Antibody Fv variants against a bacterial acyl carrier protein

Acyl carrier protein target: MKQELKKHMEERFMFEFDSDITEDTDLFKAGILDSFGYISLMTHIEEEYGVPLGDEILGNVAVSLSGIVAFVDAARLRAAGSR

Starting heavy (HC) and light (LC) variable domains, numbered sequentially along each chain: VH: QVQLQQSGAEVKKPGESLKISCEASGYTFTILFIGWVRQMPGKGLEWMGIILPGYDDIRYSPPFQGQVTITADRSITTAYLEWSSLKASDTAMYYCARLRTGGRKVAFDPWGQGTLVTVSS VL: DIQMTQSPDSLAVSLGERATINCESSQTNSENRFLDRFLAWYQQKPGQPPKLLISWVSTRASGVPDRFSGSGSGTSFTLTISSLQAEDVAVYYCQQLGGTSITFGQGTRLEIK

The two are predicted to dock like this:
């Protein structure tokens, strides 16, 4: 998941993760992600990984690769546990 | 429970400034977008712009870029729409609405009650 | 600029009958994978703000009766009311979220015949 999402972000938003833009970088504050990009990214994650994210991801984590992956992993565990 | 409460109706003259408000409650204001939508008398809905209050990330519809200013005050969970110089053609109903962003729920919900702005000489 | 064109501009339908409202987008934006999924419908009754009916082309919002349904793909979308009720008299708007903009259709006025 993480490597797939990393590649997706780099391609979609036309940047590369490096020493300046790390997996912990807040992509909104860095100017890489805007409002419409955020909406499309959240939708991509829900559709590709089958996990309902809801409206609250920003209230729980920074908008970074690592923060999003952690939130998605936790959401997937809750969904699997409720079966 | 989620509510958007807009400021009251305004009667103004051309050239005057105006700032109308949209107070949010019942959710975390900083994590979801607030949009502004114009409805001219007898006409349809026109998207004016959106703001993400937690980041002050603002996007305008091209016709409204440079014509209005969208801001937010996180301390009182309130978004604003402002004109520096009103025109008679600004006469309309103005709605704020919260934009849902969770995948398949992307849409405006809920809407404020609207603020009627009348600009006439 | 994406333009959303609704048809018809108005229609009259008998109580209990089927109402169909169409929405056409001027183009598909290839930069947004979900362009033809970010399609919503709103109901606006006289003197009231708009109310969300449907998001994601076909997903009913909470509390919306199941007589309302949405469908479509590409550039063509439809709102259907399977059995018209008196409280359904309103103006209906489609709305698409694009890569850089949000666009509403011009609206369709629905009346009882």
């Amino acid at each position: 998941m993480k490597q797939e999402l990393k590649k997706h972000m780099e391609e979609r938003f036309m940047f590369e993760f490096d020493s300046d833009i790390t997996e912990d970088t807040d992509l909104f504050k860095a100017g890489i992600l805007d409002s419409f990009g955020y909406i499309s990214l959240m939708t991509h994650i829900e559709e590709e990984y089958g996990v309902p994210l809801g409206d609250e991801i920003l209230g729980n984590v920074a908008v970074s690769l690592s923060g999003i992956v952690a939130f998605v992993d936790a959401a997937r565990l809750r969904a699997a546990g409720s079966r | 429970q989620v509510q958007l409460q807009q400021s009251g109706a305004e009667v103004k003259k051309p050239g005057e400034s105006l700032k109308i408000s949209c107070e949010a409650s019942g959710y975390t204001f900083t994590i979801l977008f607030i949009g502004w939508v114009r409805q001219m008398p007898g006409k349809g809905l026109e998207w004016m712009g959106i703001i993400l209050p937690g980041y002050d990330d603002i996007r305008y519809s091209p016709p409204f870029q440079g014509q209005v200013t969208i801001t937010a005050d996180r301390s009182i969970t309130t978004a604003y729409l402002e004109w520096s110089s009103l025109k008679a053609s600004d006469t309309a109903m103005y709605y704020c609405a919260r934009l849902r962003t969770g995948g398949r729920k992307v849409a405006f919900d809920p809407w404020g009650q609207g603020t009627l702005v009348t600009v006439s000489s | 600029d994406i333009q959303m064109t609704q048809s018809p501009d108005s229609l009259a339908v008998s109580l209990g009958e089927r109402a169909t409202i169409n929405c056409e987008s001027s183009q598909t934006n290839s930069e947004n994978r979900f362009l033809d999924r970010f399609l919503a419908w709103y109901q606006q009754k006289p003197g009231q703000p708009p109310k969300l009916l449907i998001s994601w082309v076909s997903t009913r919002a909470s509390g919306v009766p199941d007589r309302f349904s949405g469908s479509g793909s590409g550039t063509s979308f439809t709102l259907t009311i399977s059995s018209l009720q008196a409280e359904d008299v309103a103006v209906y708007y489609c709305q698409q979220l694009g890569g850089t903009s949000i666009t509403f259709g011009q609206g369709t006025r629905l009346e009882i015949k």

All structures and binding outcomes here are computed predictions, not measurements.

The first variant is LC Ile102Gly, at a CDR-L3 residue that rests against the target's Phe36. The takeaway is that predicted binding deteriorates. Glycine hardly reaches the ring, and LC Arg33 loses a hydrogen bond to target His44. Removing the side chain probably leaves Phe36 less well buried.

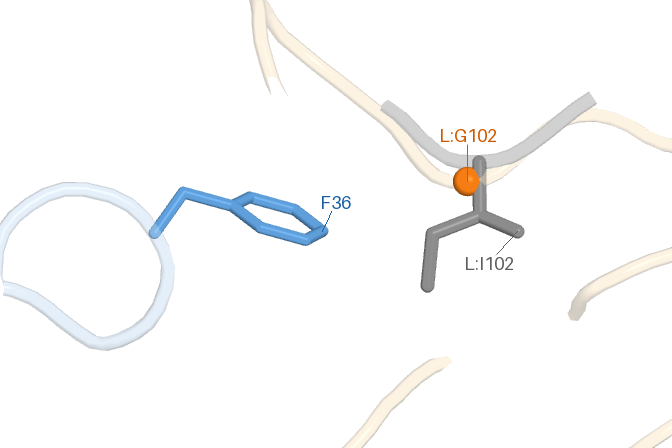
LC Ile102Gly beside Phe36, with the old side chain gray, the new one orange and the target blue. Throughout, dashed lines are the polar contacts of just the one model drawn; a bond that most other predictions lack is treated as absent in the text.

HC Thr101Val alters a CDR-H3 residue that contacts target Ile39 and hydrogen bonds through its backbone to target Asp55. Introducing it increases predicted affinity, and the variant becomes the incumbent. Valine keeps the Ile39 contact, though the hydrogen bond goes. A methyl in place of the hydroxyl likely suits this nonpolar neighbor better.

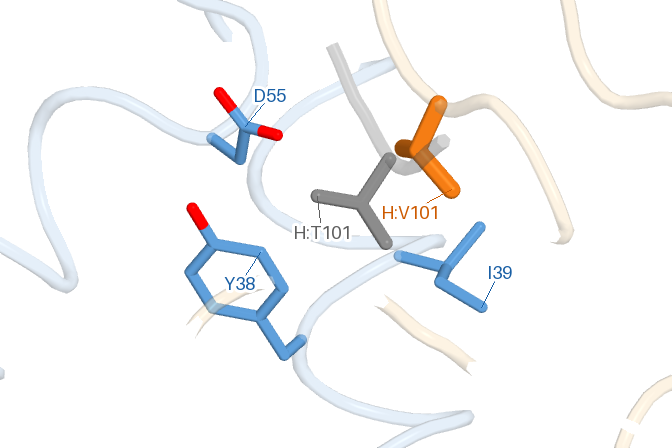
HC Thr101Val with target Tyr38, Ile39 and Asp55.

HC Phe33Trp enlarges a CDR-H1 ring lying against target Ser35, Tyr38, Ile39 and Leu58. Predicted binding moves sharply downward, so the incumbent stays. The variant cannot be placed reliably on the target, leaving no new contacts to interpret. The indole may be too large for so enclosed a site.

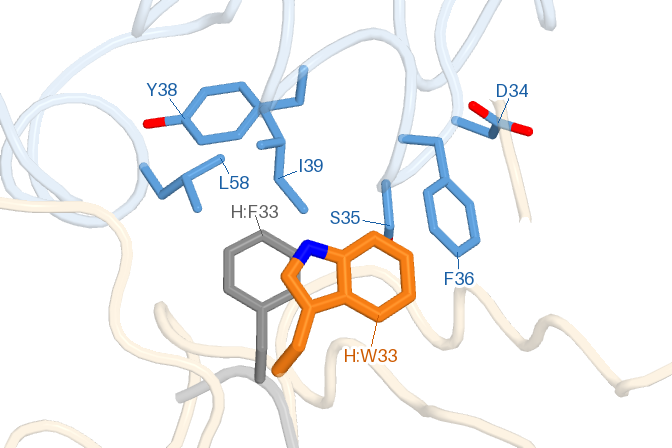
HC Phe33Trp laid onto the earlier design's pose, with target Asp34, Ser35, Phe36, Tyr38, Ile39 and Leu58.

LC Phe34Tyr and LC Thr100Asn come together. The CDR-L1 phenylalanine lies along target Thr43, His44 and Glu47, while the CDR-L3 threonine only grazes target Phe36. When the pair enters the incumbent, predicted binding improves, and both are carried forward. Tyrosine keeps the ring's contacts and adds a hydrogen bond to target Glu48, while asparagine remains peripheral. The new bond is a plausible cause, but neither mutation is tested alone.

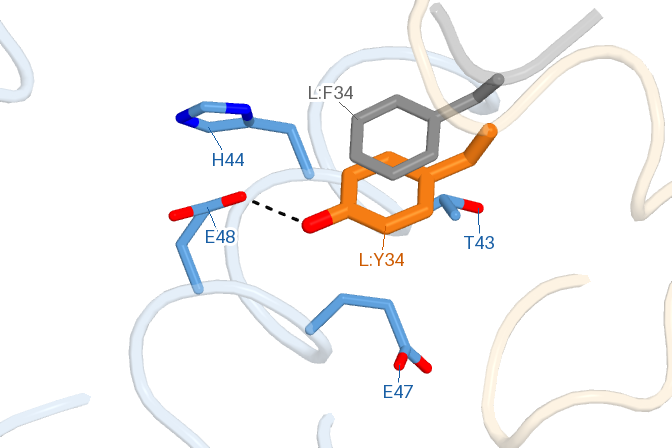
LC Phe34Tyr with target Thr43, His44, Glu47 and Glu48.

HC Gly102Tyr adds a ring where CDR-H3 just brushes target Glu46 and Gly54. As modeled, it greatly impairs binding and is dropped. The tyrosine hydrogen bonds to target Tyr38 and also meets Met42, Leu53, Asp55 and Leu58. However, HC Tyr27 loses its hold on Asp55, and HC Ile31 leaves Leu58. The ring seems to win its contacts by displacing CDR-H1, and the loop may also need glycine's flexibility.

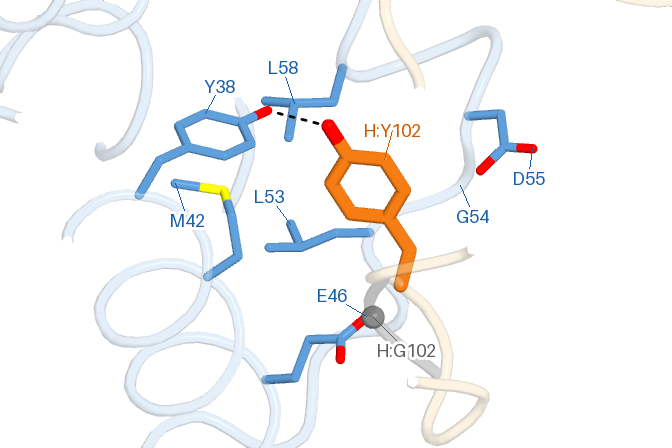
HC Gly102Tyr with target Tyr38, Met42, Glu46, Leu53, Gly54, Asp55 and Leu58.

LC Arg33Gln replaces a CDR-L1 residue that forms a salt bridge with target Glu48. If tested, it is expected to come out about level with the incumbent, which is retained. Glutamine hydrogen bonds to the same glutamate, suggesting that a neutral donor serves about as well as a charge here.

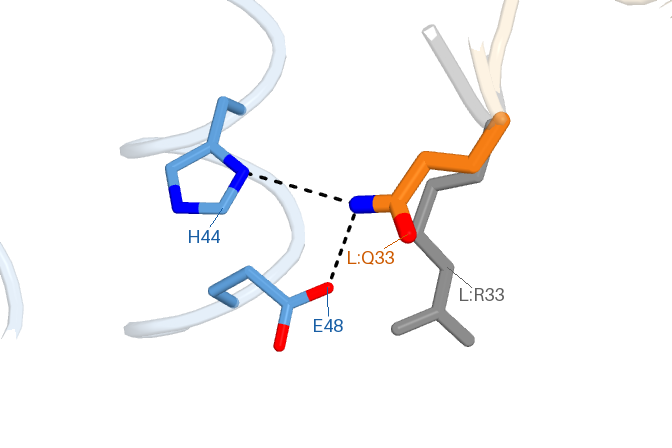
LC Arg33Gln with target His44 and Glu48.

HC Ile50Val shortens a CDR-H2 side chain that sits against target Phe36. The upshot is that predicted binding deteriorates severely, and isoleucine stays. Valine makes only glancing contact with the ring, and HC Tyr27 comes away from target Asp55. Such a cost for one methylene suggests that a close fit around Phe36 helps seat the whole antibody.

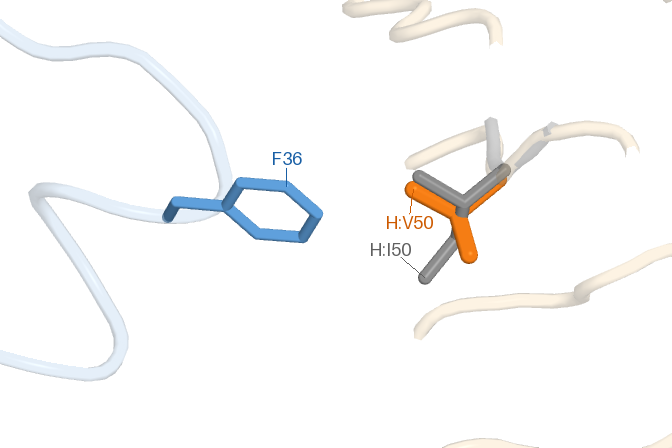
HC Ile50Val beside target Phe36.

HC Gly103Asn and HC Arg104Tyr change adjacent CDR-H3 positions. The glycine backbone hydrogen bonds to target Glu46, and the arginine forms a salt bridge with target Glu47. Introducing both raises predicted affinity, giving a new incumbent.

Asparagine keeps the Glu46 bond and adds a backbone-to-backbone bond with target Leu53. Tyrosine lies against target Glu46, Val51 and Pro52, bonding to the backbones of the first two and, through its own backbone, to Glu46. LC Arg37 now pairs with Glu47 and LC Tyr34 settles against target Glu48, while HC Val101 loses contact with target Asp55. The loop probably gains a closer fit while the light chain takes over the salt bridge, though the two mutations' shares are unresolved.

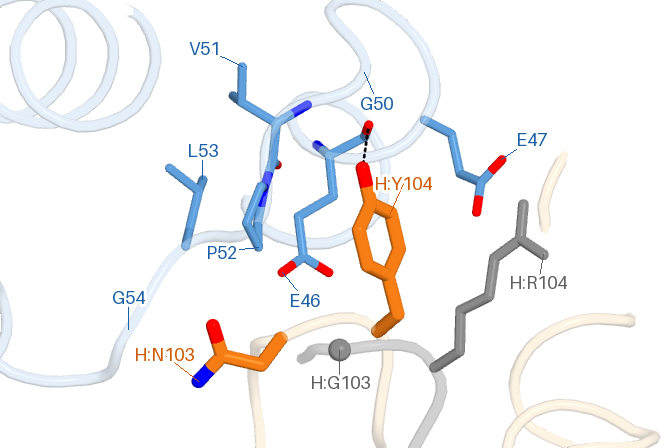
HC Gly103Asn and HC Arg104Tyr with target Glu46, Glu47 and Gly50 through Gly54.

HC Asn103Arg is paired with LC Gly99Asp. The asparagine bonds through its backbone to target Glu46 and Leu53, and the CDR-L3 glycine is at the fringe of target Phe36. Predicted binding heads downward, and neither mutation is kept. Arginine retains the Glu46 bond and gains a salt bridge to target Glu47, but the Leu53 bond disappears and HC Tyr104 loses its Glu46 contacts. HC Val101 regains target Asp55, while the aspartate only skims target Arg12 and Phe36. The salt bridge may not repay the disturbed loop, although the aspartate could also contribute.

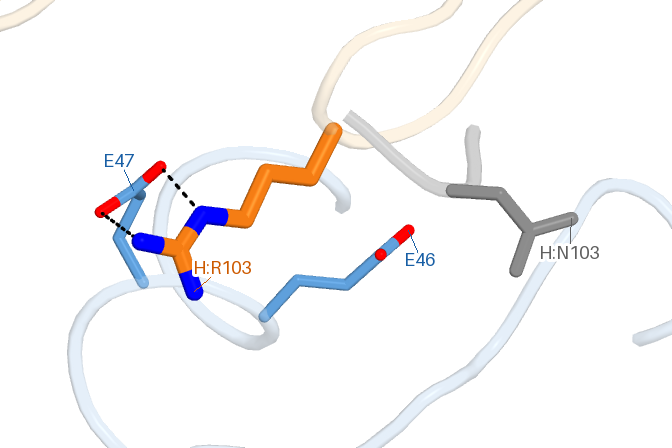
HC Asn103Arg with target Glu46 and Glu47, the old binder laid onto the new pose.

HC Ile31Ser and HC Asp57Tyr are made together. The CDR-H1 isoleucine touches target Asp55 and Leu58. The CDR-H2 aspartate sits against target Phe28 and Asp34 and hydrogen bonds to both the side chain and backbone of target Ser35. With these in the incumbent, predicted binding declines steeply, so both are discarded. No dependable bound arrangement emerges. Loss of the Ser35 bonds or of the isoleucine's nonpolar contact could be responsible.

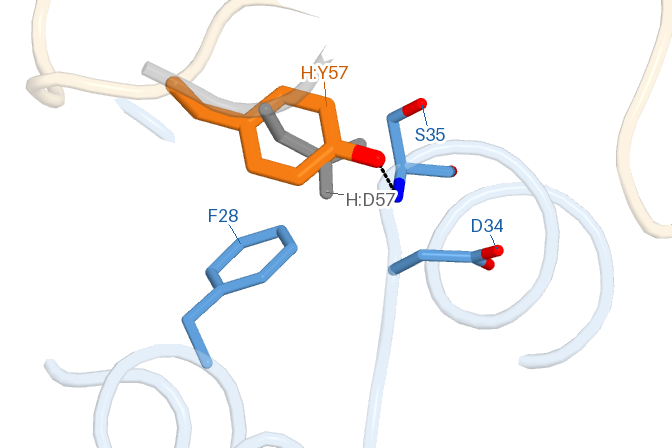
HC Asp57Tyr with target Phe28, Asp34 and Ser35.

HC Tyr104Arg restores the original residue and comes with LC Tyr34Val. The first tyrosine engages target Glu46, Val51 and Pro52, and the second spans target Thr43, His44, Glu47 and Glu48. The modeled pair appears to impair binding, and both tyrosines stay. Arginine recovers its Glu47 salt bridge, but valine reaches only Thr43. HC Asn103 loses its bond to target Leu53, and LC Arg37 and LC Trp56 each lose a contact with Glu47. One ion pair seems a poor exchange for two well-seated rings.

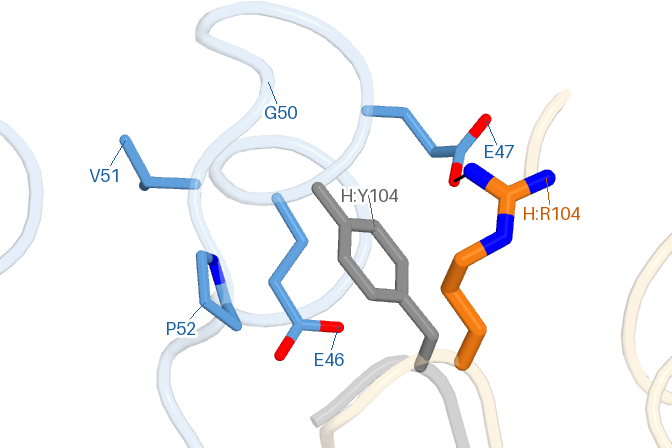
HC Tyr104Arg with target Glu46, Glu47, Gly50, Val51 and Pro52.

HC Ile31Lys and HC Asp57Arg place positive charges at the positions that touch target Asp55 and Leu58 and bond to target Ser35, respectively. This variant is expected to finish far behind the incumbent and is set aside. Lysine forms a salt bridge with target Glu56 and a hydrogen bond with Asn60, while arginine engages target Phe28 and leaves Ser35 unbonded. At target Asp55, HC Leu32 and HC Arg100 replace HC Tyr27 and HC Arg98. Both variants at these two positions suggest that the original residues help position the heavy chain, but neither shows which matters more.

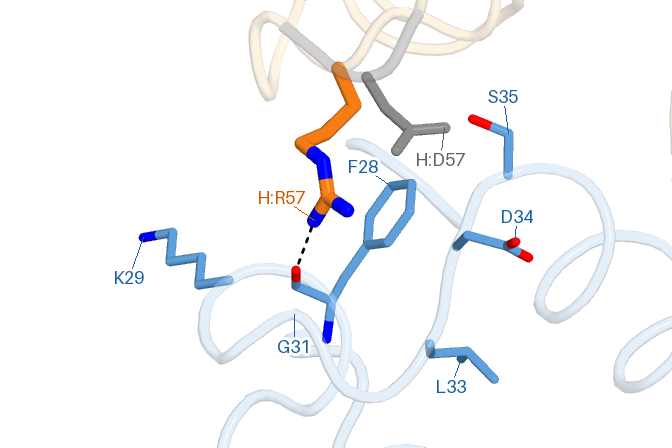
HC Asp57Arg with target Phe28, Lys29, Gly31, Leu33, Asp34 and Ser35.

HC Tyr55His is combined with LC Tyr34His. The CDR-H2 tyrosine bonds to target Asp26 and touches Phe28, Lys29 and Val63, while the light-chain tyrosine covers target Thr43, His44, Glu47 and Glu48. In short, predicted binding holds about steady, and the incumbent remains. HC His55 contacts target Phe28 and Leu58, bonding to the latter's backbone, and LC His34 contacts His44 and bonds to Glu47. HC Phe33 loses target Ile39, and LC Trp56 loses its Glu47 bond. Both sites may tolerate a smaller polar ring, or the effects may cancel.

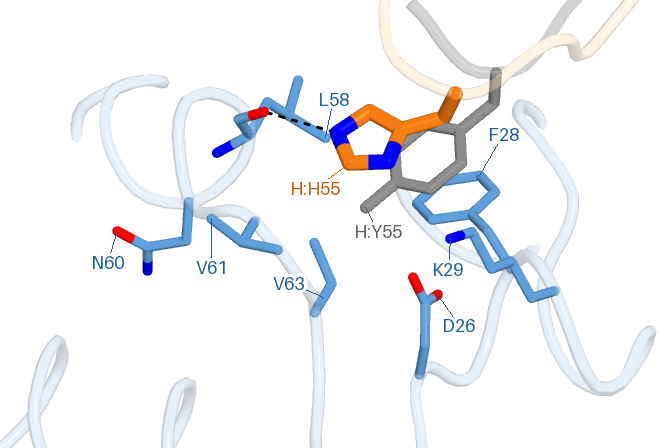
HC Tyr55His with target Asp26, Phe28, Lys29, Leu58, Asn60, Val61 and Val63.

LC Leu97Phe and LC Gly98Asn enlarge neighbors in CDR-L3. The leucine fits against target Phe36 and Ile39, and the glycine has only slight contact with Phe36. Introducing them lowers predicted affinity drastically, and they are not retained. Phenylalanine keeps the leucine's partners, while asparagine finds no consistent one. Further away, HC Tyr27, HC Tyr104 and LC Tyr34 lose contacts with target Asp55, Val51 and Glu48, respectively. Added bulk or the loss of glycine may shift the whole interface.

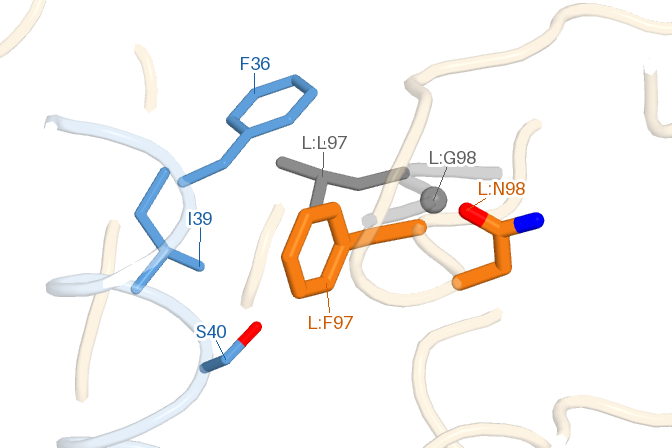
LC Leu97Phe and LC Gly98Asn with target Phe36, Ile39 and Ser40.

HC Leu99Ile and LC Asn100Asp alter residues that lie just within reach of target Ile39 and Phe36, respectively. Predicted binding turns strongly downward, leaving the incumbent in place. Isoleucine makes no lasting target contact, and aspartate stays marginal. HC Tyr27 and HC Asn103 lose bonds to target Asp55 and Leu53, and HC Tyr104 trades target Val51 for Glu47. The mutated residues' own contacts do not explain so large a drop. Beta branching may reshape CDR-H3, or the acidic target may repel the added charge.

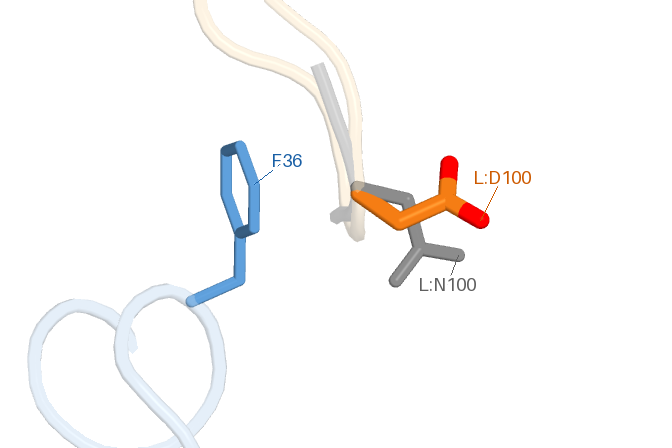
LC Asn100Asp beside target Phe36.

The best design overall carries HC Thr101Val, HC Gly103Asn, HC Arg104Tyr, LC Phe34Tyr and LC Thr100Asn. It has a confidently modeled interface and is predicted to bind far better than the starting antibody.

Final sequence: VH: QVQLQQSGAEVKKPGESLKISCEASGYTFTILFIGWVRQMPGKGLEWMGIILPGYDDIRYSPPFQGQVTITADRSITTAYLEWSSLKASDTAMYYCARLRVGNYKVAFDPWGQGTLVTVSS VL: DIQMTQSPDSLAVSLGERATINCESSQTNSENRYLDRFLAWYQQKPGQPPKLLISWVSTRASGVPDRFSGSGSGTSFTLTISSLQAEDVAVYYCQQLGGNSITFGQGTRLEIK

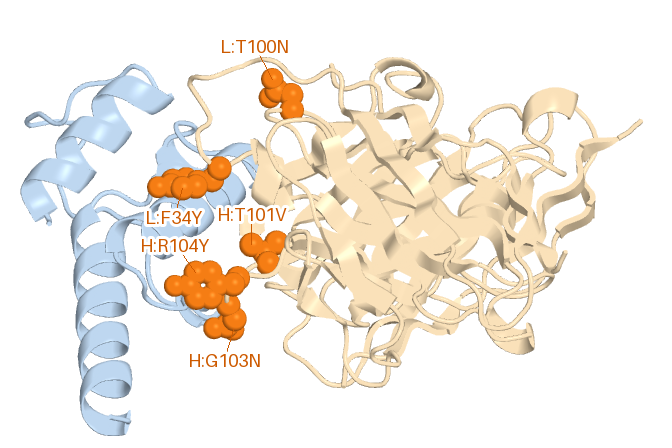
The final complex, with the target pale blue, the binder pale orange and side chains that differ from the start as orange spheres.

Against this target, the predictions favor closely fitted nonpolar side chains around its Phe36, Ile39 and Leu58. That means isoleucine at HC 50 and LC 102, valine at HC 101, phenylalanine at HC 33 and probably leucine at LC 97. They also favor keeping HC Ile31 with HC Asp57, which bonds to target Ser35, and preserving the hold of HC Tyr27 on target Asp55, which is lost in several of the weakest variants.

Along target Thr43 through Leu53, the favored combination is hydrogen-bonding rings at HC 104 and LC 34, with asparagine at HC 103. LC 33 accepts either arginine or glutamine. The changes to avoid are trimming the side chains around target Phe36, enlarging HC Phe33 or HC Gly102, and giving up fitted contacts for a salt bridge simply because the target is acidic.